# Fitting a nanobody to a FeoA-like domain

How do you grip a surface where exposed hydrophobic side chains sit among charged residues and bare backbone? A binder has to cover the greasy parts without stranding the polar groups next to them. That is the problem for this nanobody (VHH), whose target is a ferrous iron transporter FeoA-like domain-containing protein from Deinococcales. All structures and binding effects here are model predictions, not experimental findings.

Target sequence: MRTELSTIDLGQTVTLHGIHPAHPMRKRLFELGFIPGASIQVIRKAPLGDPVELVVGGTHFALRLQDMKQIWVHG

Starting nanobody: QVQLVETGGGLVQAGGSLRLSCAASGSTSSIDVVGWFRQAPGKEREFVATIVWSNGRSYYADSVKGRFTISRDNGKNMVYLQMHSLKPEDTAIYYCAAITEDGTDPENFFDYWGQGTQVTVSS

In silico complex, binder last:
């Protein structure tokens, strides 16, 4: 079943399925390694839910929750 | 438009090695990601490996980690899948696929697919 990265709970690890073609950061995200098959772990969420710390391919990122929408993952 | 053509498939004994090639032509500057997928008879197509076209960052299905290596040569518009320690379970048609800048498919994400090349691993 496909889910959005923005809805994944803390501590979970999921696998990237795809990024919606209309995502405004799509090409940049690909270059950072957000491509099909990448393992993504949600590390922490700030108190207001934004930003969210992620690990992708061993590298830490902080993304706004809005930027995690339209990124499809599976568990 | 991008065209992808796979070559290098064949019959190999278990424990053997094989290298698949994916030749890209057409609007190759639009390619962002290339992936290898495979489909065995009676099974759904499954992910094998992906690579970022511009910088070579790559990921693998758990079933092939440590045995398969994806790589690319952008000067020749080629992507490779080097396969070692092959098992009968690796028997499948292997497909090369690309995600491009102008892709619009919200369901499958890979915009272009090759015709496939058969890999058969005998026990």
């Amino acid at each position: 079943m496909r889910t959005e990265l923005s809805t994944i709970d803390l501590g979970q690890t999921v696998t990237l399925h795809g990024i919606h073609p209309a995502h405004p950061m799509r090409k940049r995200l690909f270059e950072l390694g957000f491509i099909p098959g990448a393992s993504i772990q949600v590390i922490r969420k700030a108190p207001l839910g934004d930003p969210v710390e992620l690990v992708v391919g061993g590298t830490h990122f902080a993304l706004r929750l809005q930027d995690m929408k339209q990124i499809w993952v599976h568990g | 438009q991008v065209q992808l053509v796979e070559t290098g498939g064949g019959l190999v004994q278990a424990g053997g090695s094989l290298r698949l090639s994916c030749a890209a032509s057409g609007s190759t500057s639009s390619i962002d990601v290339v992936g290898w997928f495979r489909q065995a008879p009676g099974k759904e197509r499954e992910f094998v490996a992906t690579i970022v076209w511009s910088n070579g960052r790559s990921y693998y299905a758990d079933s092939v980690k440590g045995r398969f290596t994806i790589s690319r040569d952008n000067g020749k518009n080629m992507v490779y899948l080097q396969m070692h320690s092959l098992k009968p379970e690796d028997t499948a048609i292997y497909y090369c696929a690309a995600i491009t800048e102008d892709g619009t498919d919200p369901e499958n994400f890979f915009d272009y697919w090759g015709q496939g090349t058969q890999v058969t691993v005998s026990s």

Numbering runs sequentially along each chain, with no antibody scheme. Each round makes a replacement in the baseline, meaning the best design so far.

## Round 1: D32->S

Binder D32, in CDR1, forms a salt bridge with target K27 and rests against target F30. With serine, predicted binding is preserved, and the baseline stays. S32 keeps the F30 contact without the salt bridge, which suggests that this charge pair contributes little.

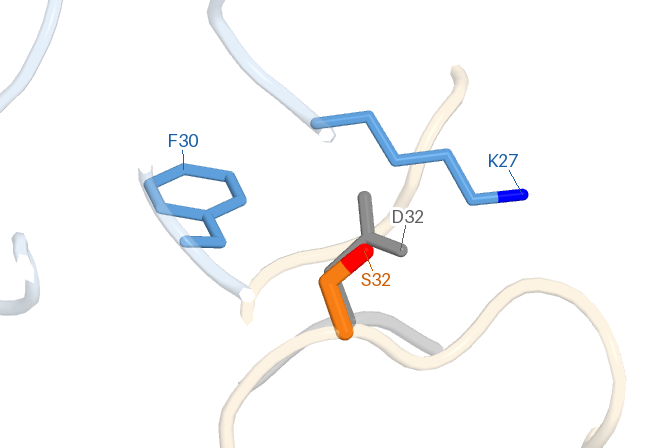
D32->S beside target K27 and F30, with the old side chain gray, the new one orange and target residues blue. Throughout, dashed lines are the polar contacts of just the one model drawn; the description keeps to bonds found in a majority of the models.

## Round 2: F110->H

F110, in the binder's CDR3, lies against target P36. Histidine is predicted to make the nanobody bind far worse, so phenylalanine stays. H110 still touches P36, but binder T50 loses its packing and hydrogen bond there, and binder V33 loses target I35. The smaller, more polar ring probably unsettles the surrounding hydrophobic cluster.

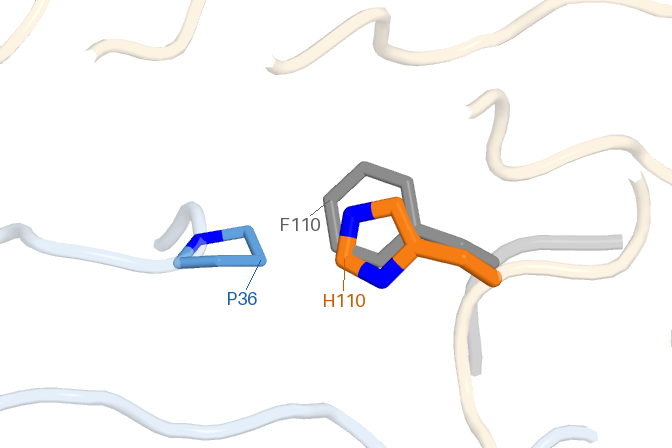
F110->H next to target P36.

## Round 3: Y59->H

In CDR2, Y59 hydrogen-bonds to the backbone of target G33 and covers G33, I35, G37 and A38. The computed verdict on histidine is neutral, leaving the baseline unchanged. H59 gives up the packing against G33 but keeps the hydrogen bond and the other contacts, so another ring with a polar group seems adequate.

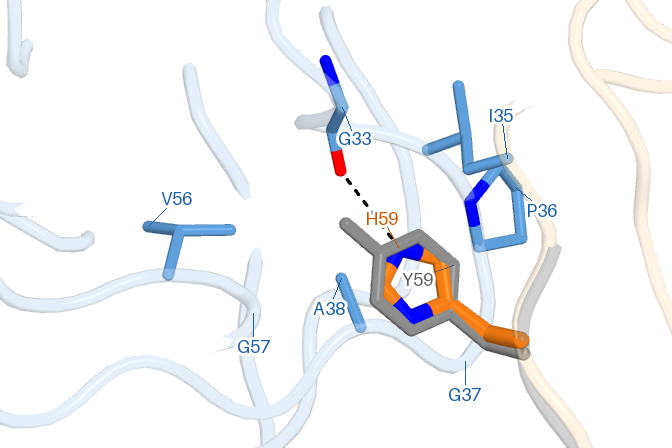
Y59->H with target G33, I35, G37 and A38.

## Round 4: F109->I

F109, in CDR3, spreads across target R2, H17, G18, I19 and W72. The isoleucine mutant shows enhanced predicted binding and becomes the baseline. I109 contacts only G18 and W72, while binder P106 now reaches W72 as well. A compact, branched side chain may let the loop settle better against the tryptophan, even though it touches less itself.

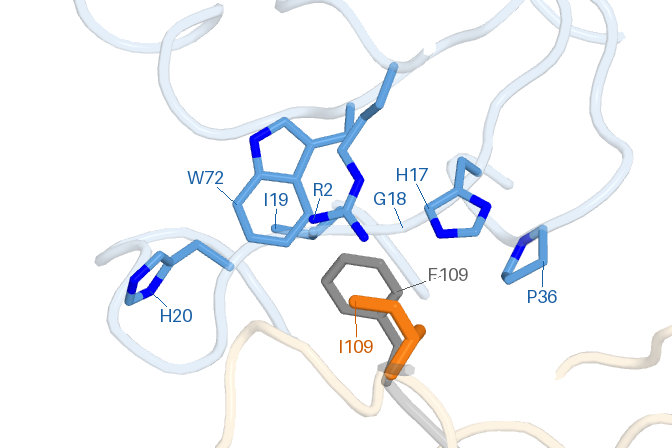
F109->I among target R2, H17, G18, I19 and W72.

## Round 5: Y59->F

This replacement removes the hydroxyl from binder Y59, the residue hydrogen-bonded to the target's G33 backbone. It makes the modelled binding worse and is dropped. F59 retains the packing and adds target G57, but the hydrogen bond is gone. Since histidine keeps that bond and is tolerated, the polar contact is probably what matters.

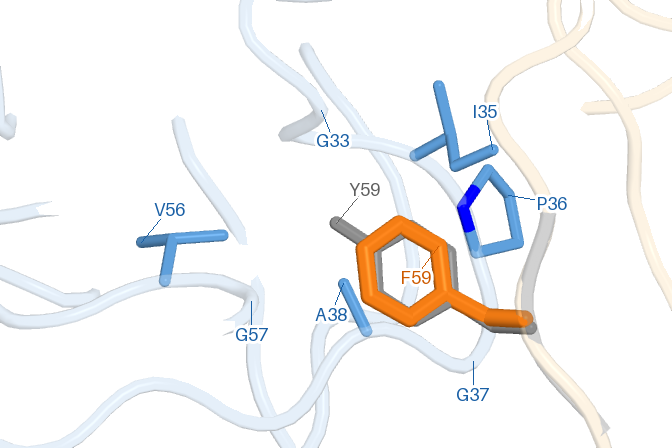
Y59->F near target G33, I35, G37, A38 and G57.

## Round 6: I109->Y

Binder I109 sits against target G18 and W72. Tyrosine comes out as a predicted loss, so isoleucine is retained. Y109 contacts target H17, G18 and I19, and neither it nor binder P106 holds W72. Both aromatics trail isoleucine here, consistent with a large ring keeping P106 away from the tryptophan.

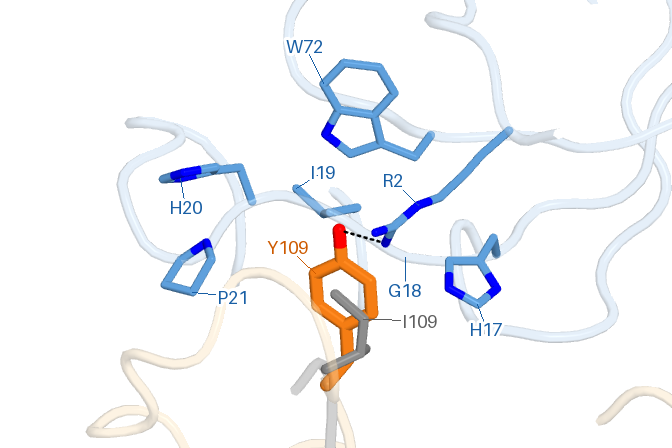
I109->Y with target H17, G18, I19 and W72.

## Round 7: I99->V

I99, in CDR3, spans target F30 and P36. In the valine mutant, predicted binding is greatly diminished, and the baseline stands. V99 touches F30 but no longer reaches P36. Valine is only one carbon smaller, so bridging both target residues appears to be this position's job.

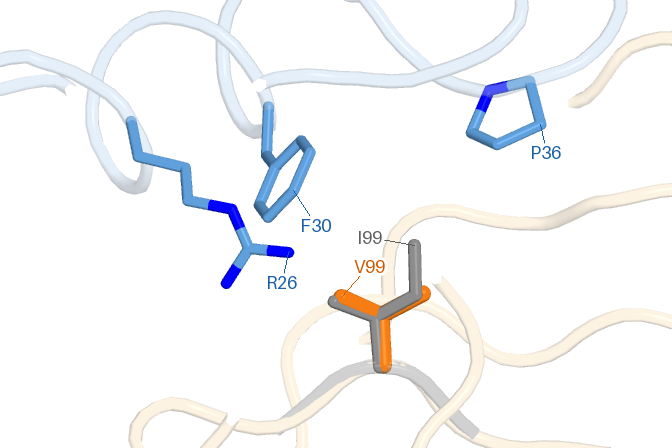
I99->V beside target F30 and P36.

## Round 8: D32->Y

Back in CDR1, D32 still pairs with target K27 and touches F30. Tyrosine is predicted to make the nanobody bind better, and the baseline becomes F109->I + D32->Y. Y32 lies against both K27 and F30, while K27 loses its salt bridges to binder positions 32 and 101. Ring packing against the lysine and phenylalanine apparently outweighs those charge pairs, which often yield little when water competes for them.

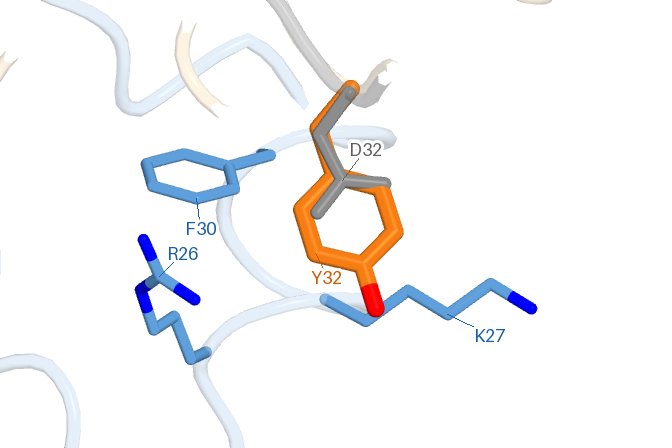
D32->Y with target R26, K27 and F30.

## Round 9: E107->P

E107, in CDR3, makes a salt bridge with target R2. The computed verdict on proline is a loss, so glutamate stays. P107 only grazes target R2 and H17, and binder P106 loses its backbone hydrogen bond to R2. The missing charge and proline's constraint on the loop could both contribute.

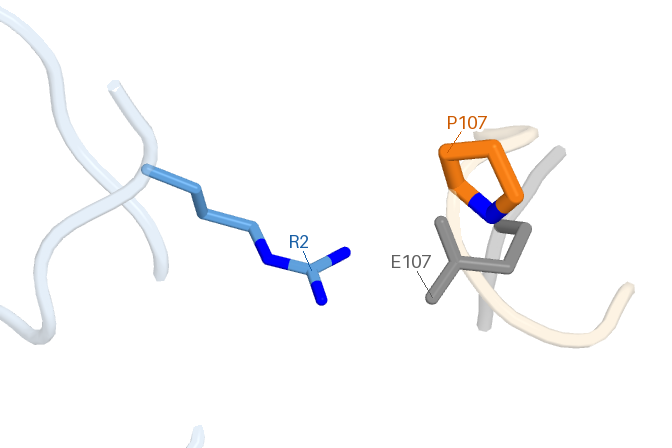
E107->P next to target R2.

## Round 10: S54->R

S54, in CDR2, makes only glancing contact with target E31. The arginine mutant has essentially the same predicted binding and is not carried forward. R54 does form a salt bridge with E31, but the cost of desolvating and ordering a long side chain may cancel the benefit.

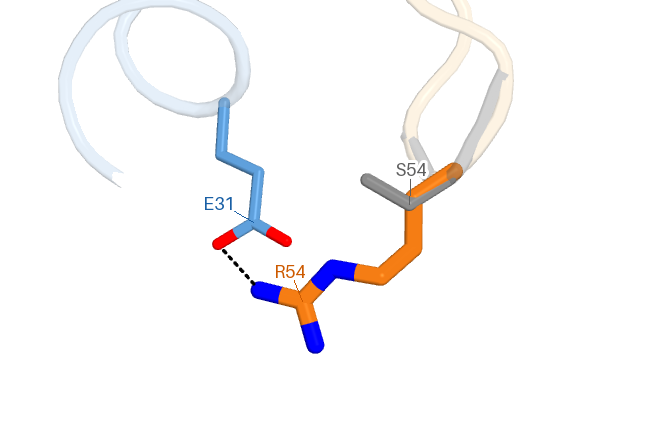
S54->R beside target E31.

## Round 11: T50->F

T50, in CDR2, nestles against target I35 and P36 and hydrogen-bonds to the P36 backbone. Phenylalanine makes the modelled binding far worse and is discarded. F50 keeps only I35. Binder V33 and V52 lose I35, and framework residue F47 loses P36, while new contacts appear at target E31 and P21. The ring probably cannot fit the threonine's space and shifts the interface.

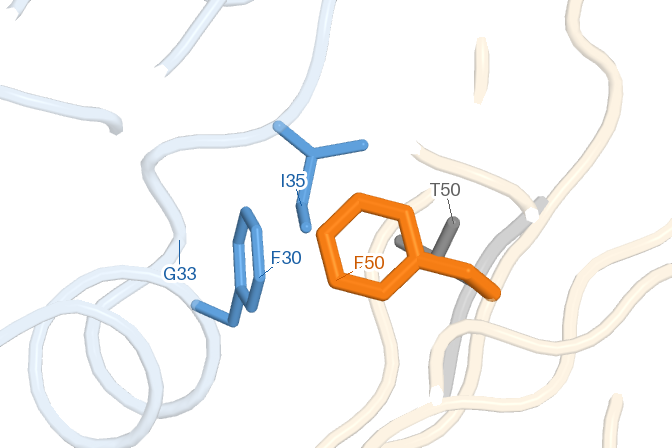
T50->F with target F30, G33 and I35, the old binder overlaid on the new pose.

## Round 12: P106->L

P106, in CDR3, touches target H20 and W72, and its backbone hydrogen-bonds to target R2. Leucine registers as a predicted loss, so the baseline holds. L106 keeps both packing partners but loses the hydrogen bond, perhaps because the loop needs proline's rigidity to hold its shape.

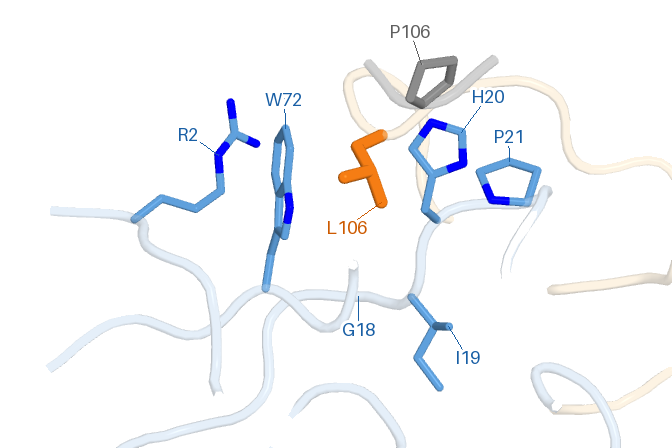
P106->L near target R2, H20 and W72.

## Round 13: Y32->F

Binder Y32 leans on target K27 and F30. With phenylalanine, computed binding is preserved, and tyrosine remains in the baseline. F32 has the same partners, suggesting that the ring does the work here and the hydroxyl is optional.

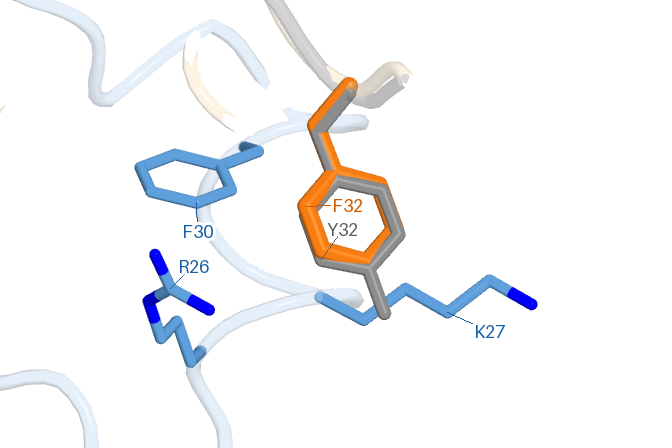
Y32->F beside target R26, K27 and F30.

## Round 14: R57->Q

R57, in CDR2, contacts target L32 and hydrogen-bonds to its backbone and to target T59. Glutamine is predicted to make no real difference to binding, and arginine stays. Q57 merely brushes target L32, G33, I35, V56 and G57. The contacts do not explain why losing those hydrogen bonds costs so little.

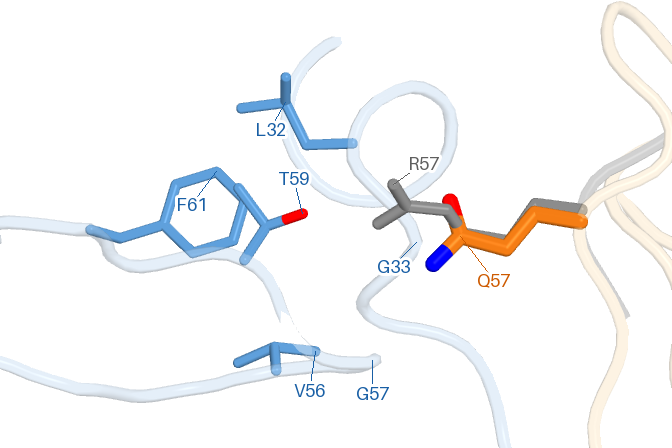
R57->Q with target L32, G33, V56, G57 and T59.

## Round 15: D111->E

D111, in CDR3, scarcely reaches target R26. The modelled verdict on glutamate is neutral, so it is not adopted. The longer side chain completes a salt bridge with R26, but as at binder position 54, an added charge pair seems to bring little net benefit.

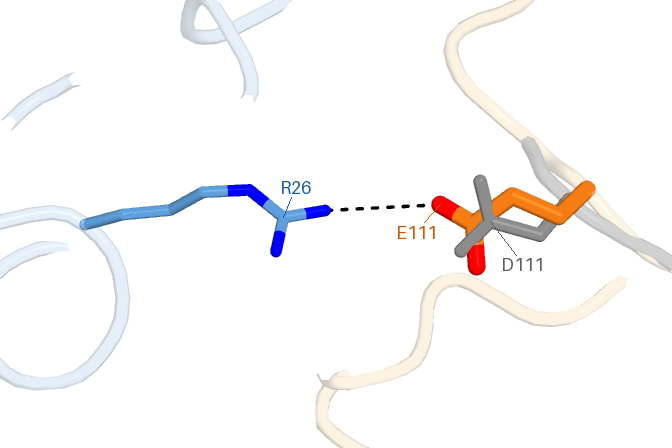
D111->E next to target R26.

## Round 16: I99->R

Binder I99 provides the nonpolar link between target F30 and P36. The arginine mutant shows sharply diminished predicted binding, and isoleucine stays. The complex cannot be modelled with confidence, so there are no new contacts to interpret. A long, charged side chain is plausibly a poor match for this hydrophobic spot.

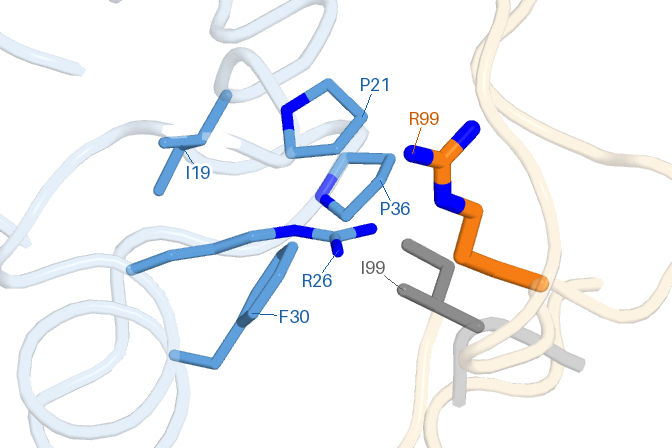
I99->R with target R26, F30 and P36.

## Round 17: P106->I

Binder P106 again starts against target H20 and W72, with its backbone bonded to R2. Isoleucine is predicted to make the nanobody bind worse, so proline is kept. I106 retains the hydrogen bond and H20 but trades W72 for target P21. Leucine and isoleucine each give up a different contact, which suggests that proline's shape lets the loop hold R2 and W72 together.

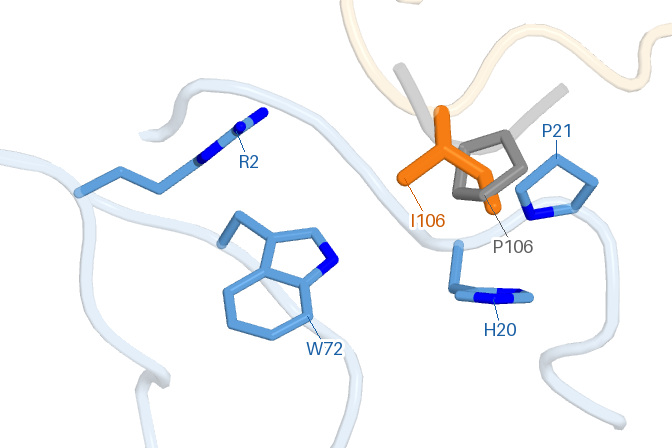
P106->I among target R2, H20, P21 and W72.

## The resulting design

The best design overall is F109->I + D32->Y. It is predicted to bind far better than the starting nanobody, and its interface is modelled with confidence.

Final sequence: QVQLVETGGGLVQAGGSLRLSCAASGSTSSIYVVGWFRQAPGKEREFVATIVWSNGRSYYADSVKGRFTISRDNGKNMVYLQMHSLKPEDTAIYYCAAITEDGTDPENIFDYWGQGTQVTVSS

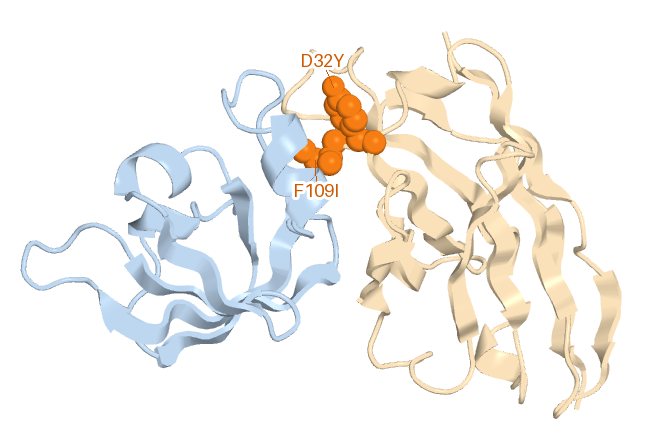
The final complex, with the target pale blue, the binder pale orange and the changed side chains, Y32 and I109, as orange spheres.

## What this target wants from a binder

The predictions favor closely fitted nonpolar packing around target F30, I35 and P36, supplied by binder V33, F47, T50, V52, I99 and F110. The largest losses all fall here, so keep isoleucine's reach at 99, a nonpolar ring at 110 and a small hydrogen-bonding residue at 50.

Around that core, they favor an aromatic ring at binder position 32 against target K27 and F30, and a ring at 59 that can hydrogen-bond to the target's G33 backbone. In CDR3, they prefer isoleucine at 109 and proline at 106 against target W72, with glutamate at 107 facing target R2.

On the same computed evidence, avoid shortening or charging position 99, making 110 polar, crowding 50, placing an aromatic at 109, or disturbing P106 and E107. Extra salt bridges from binder positions 54 and 111 are tolerated but bring no predicted gain.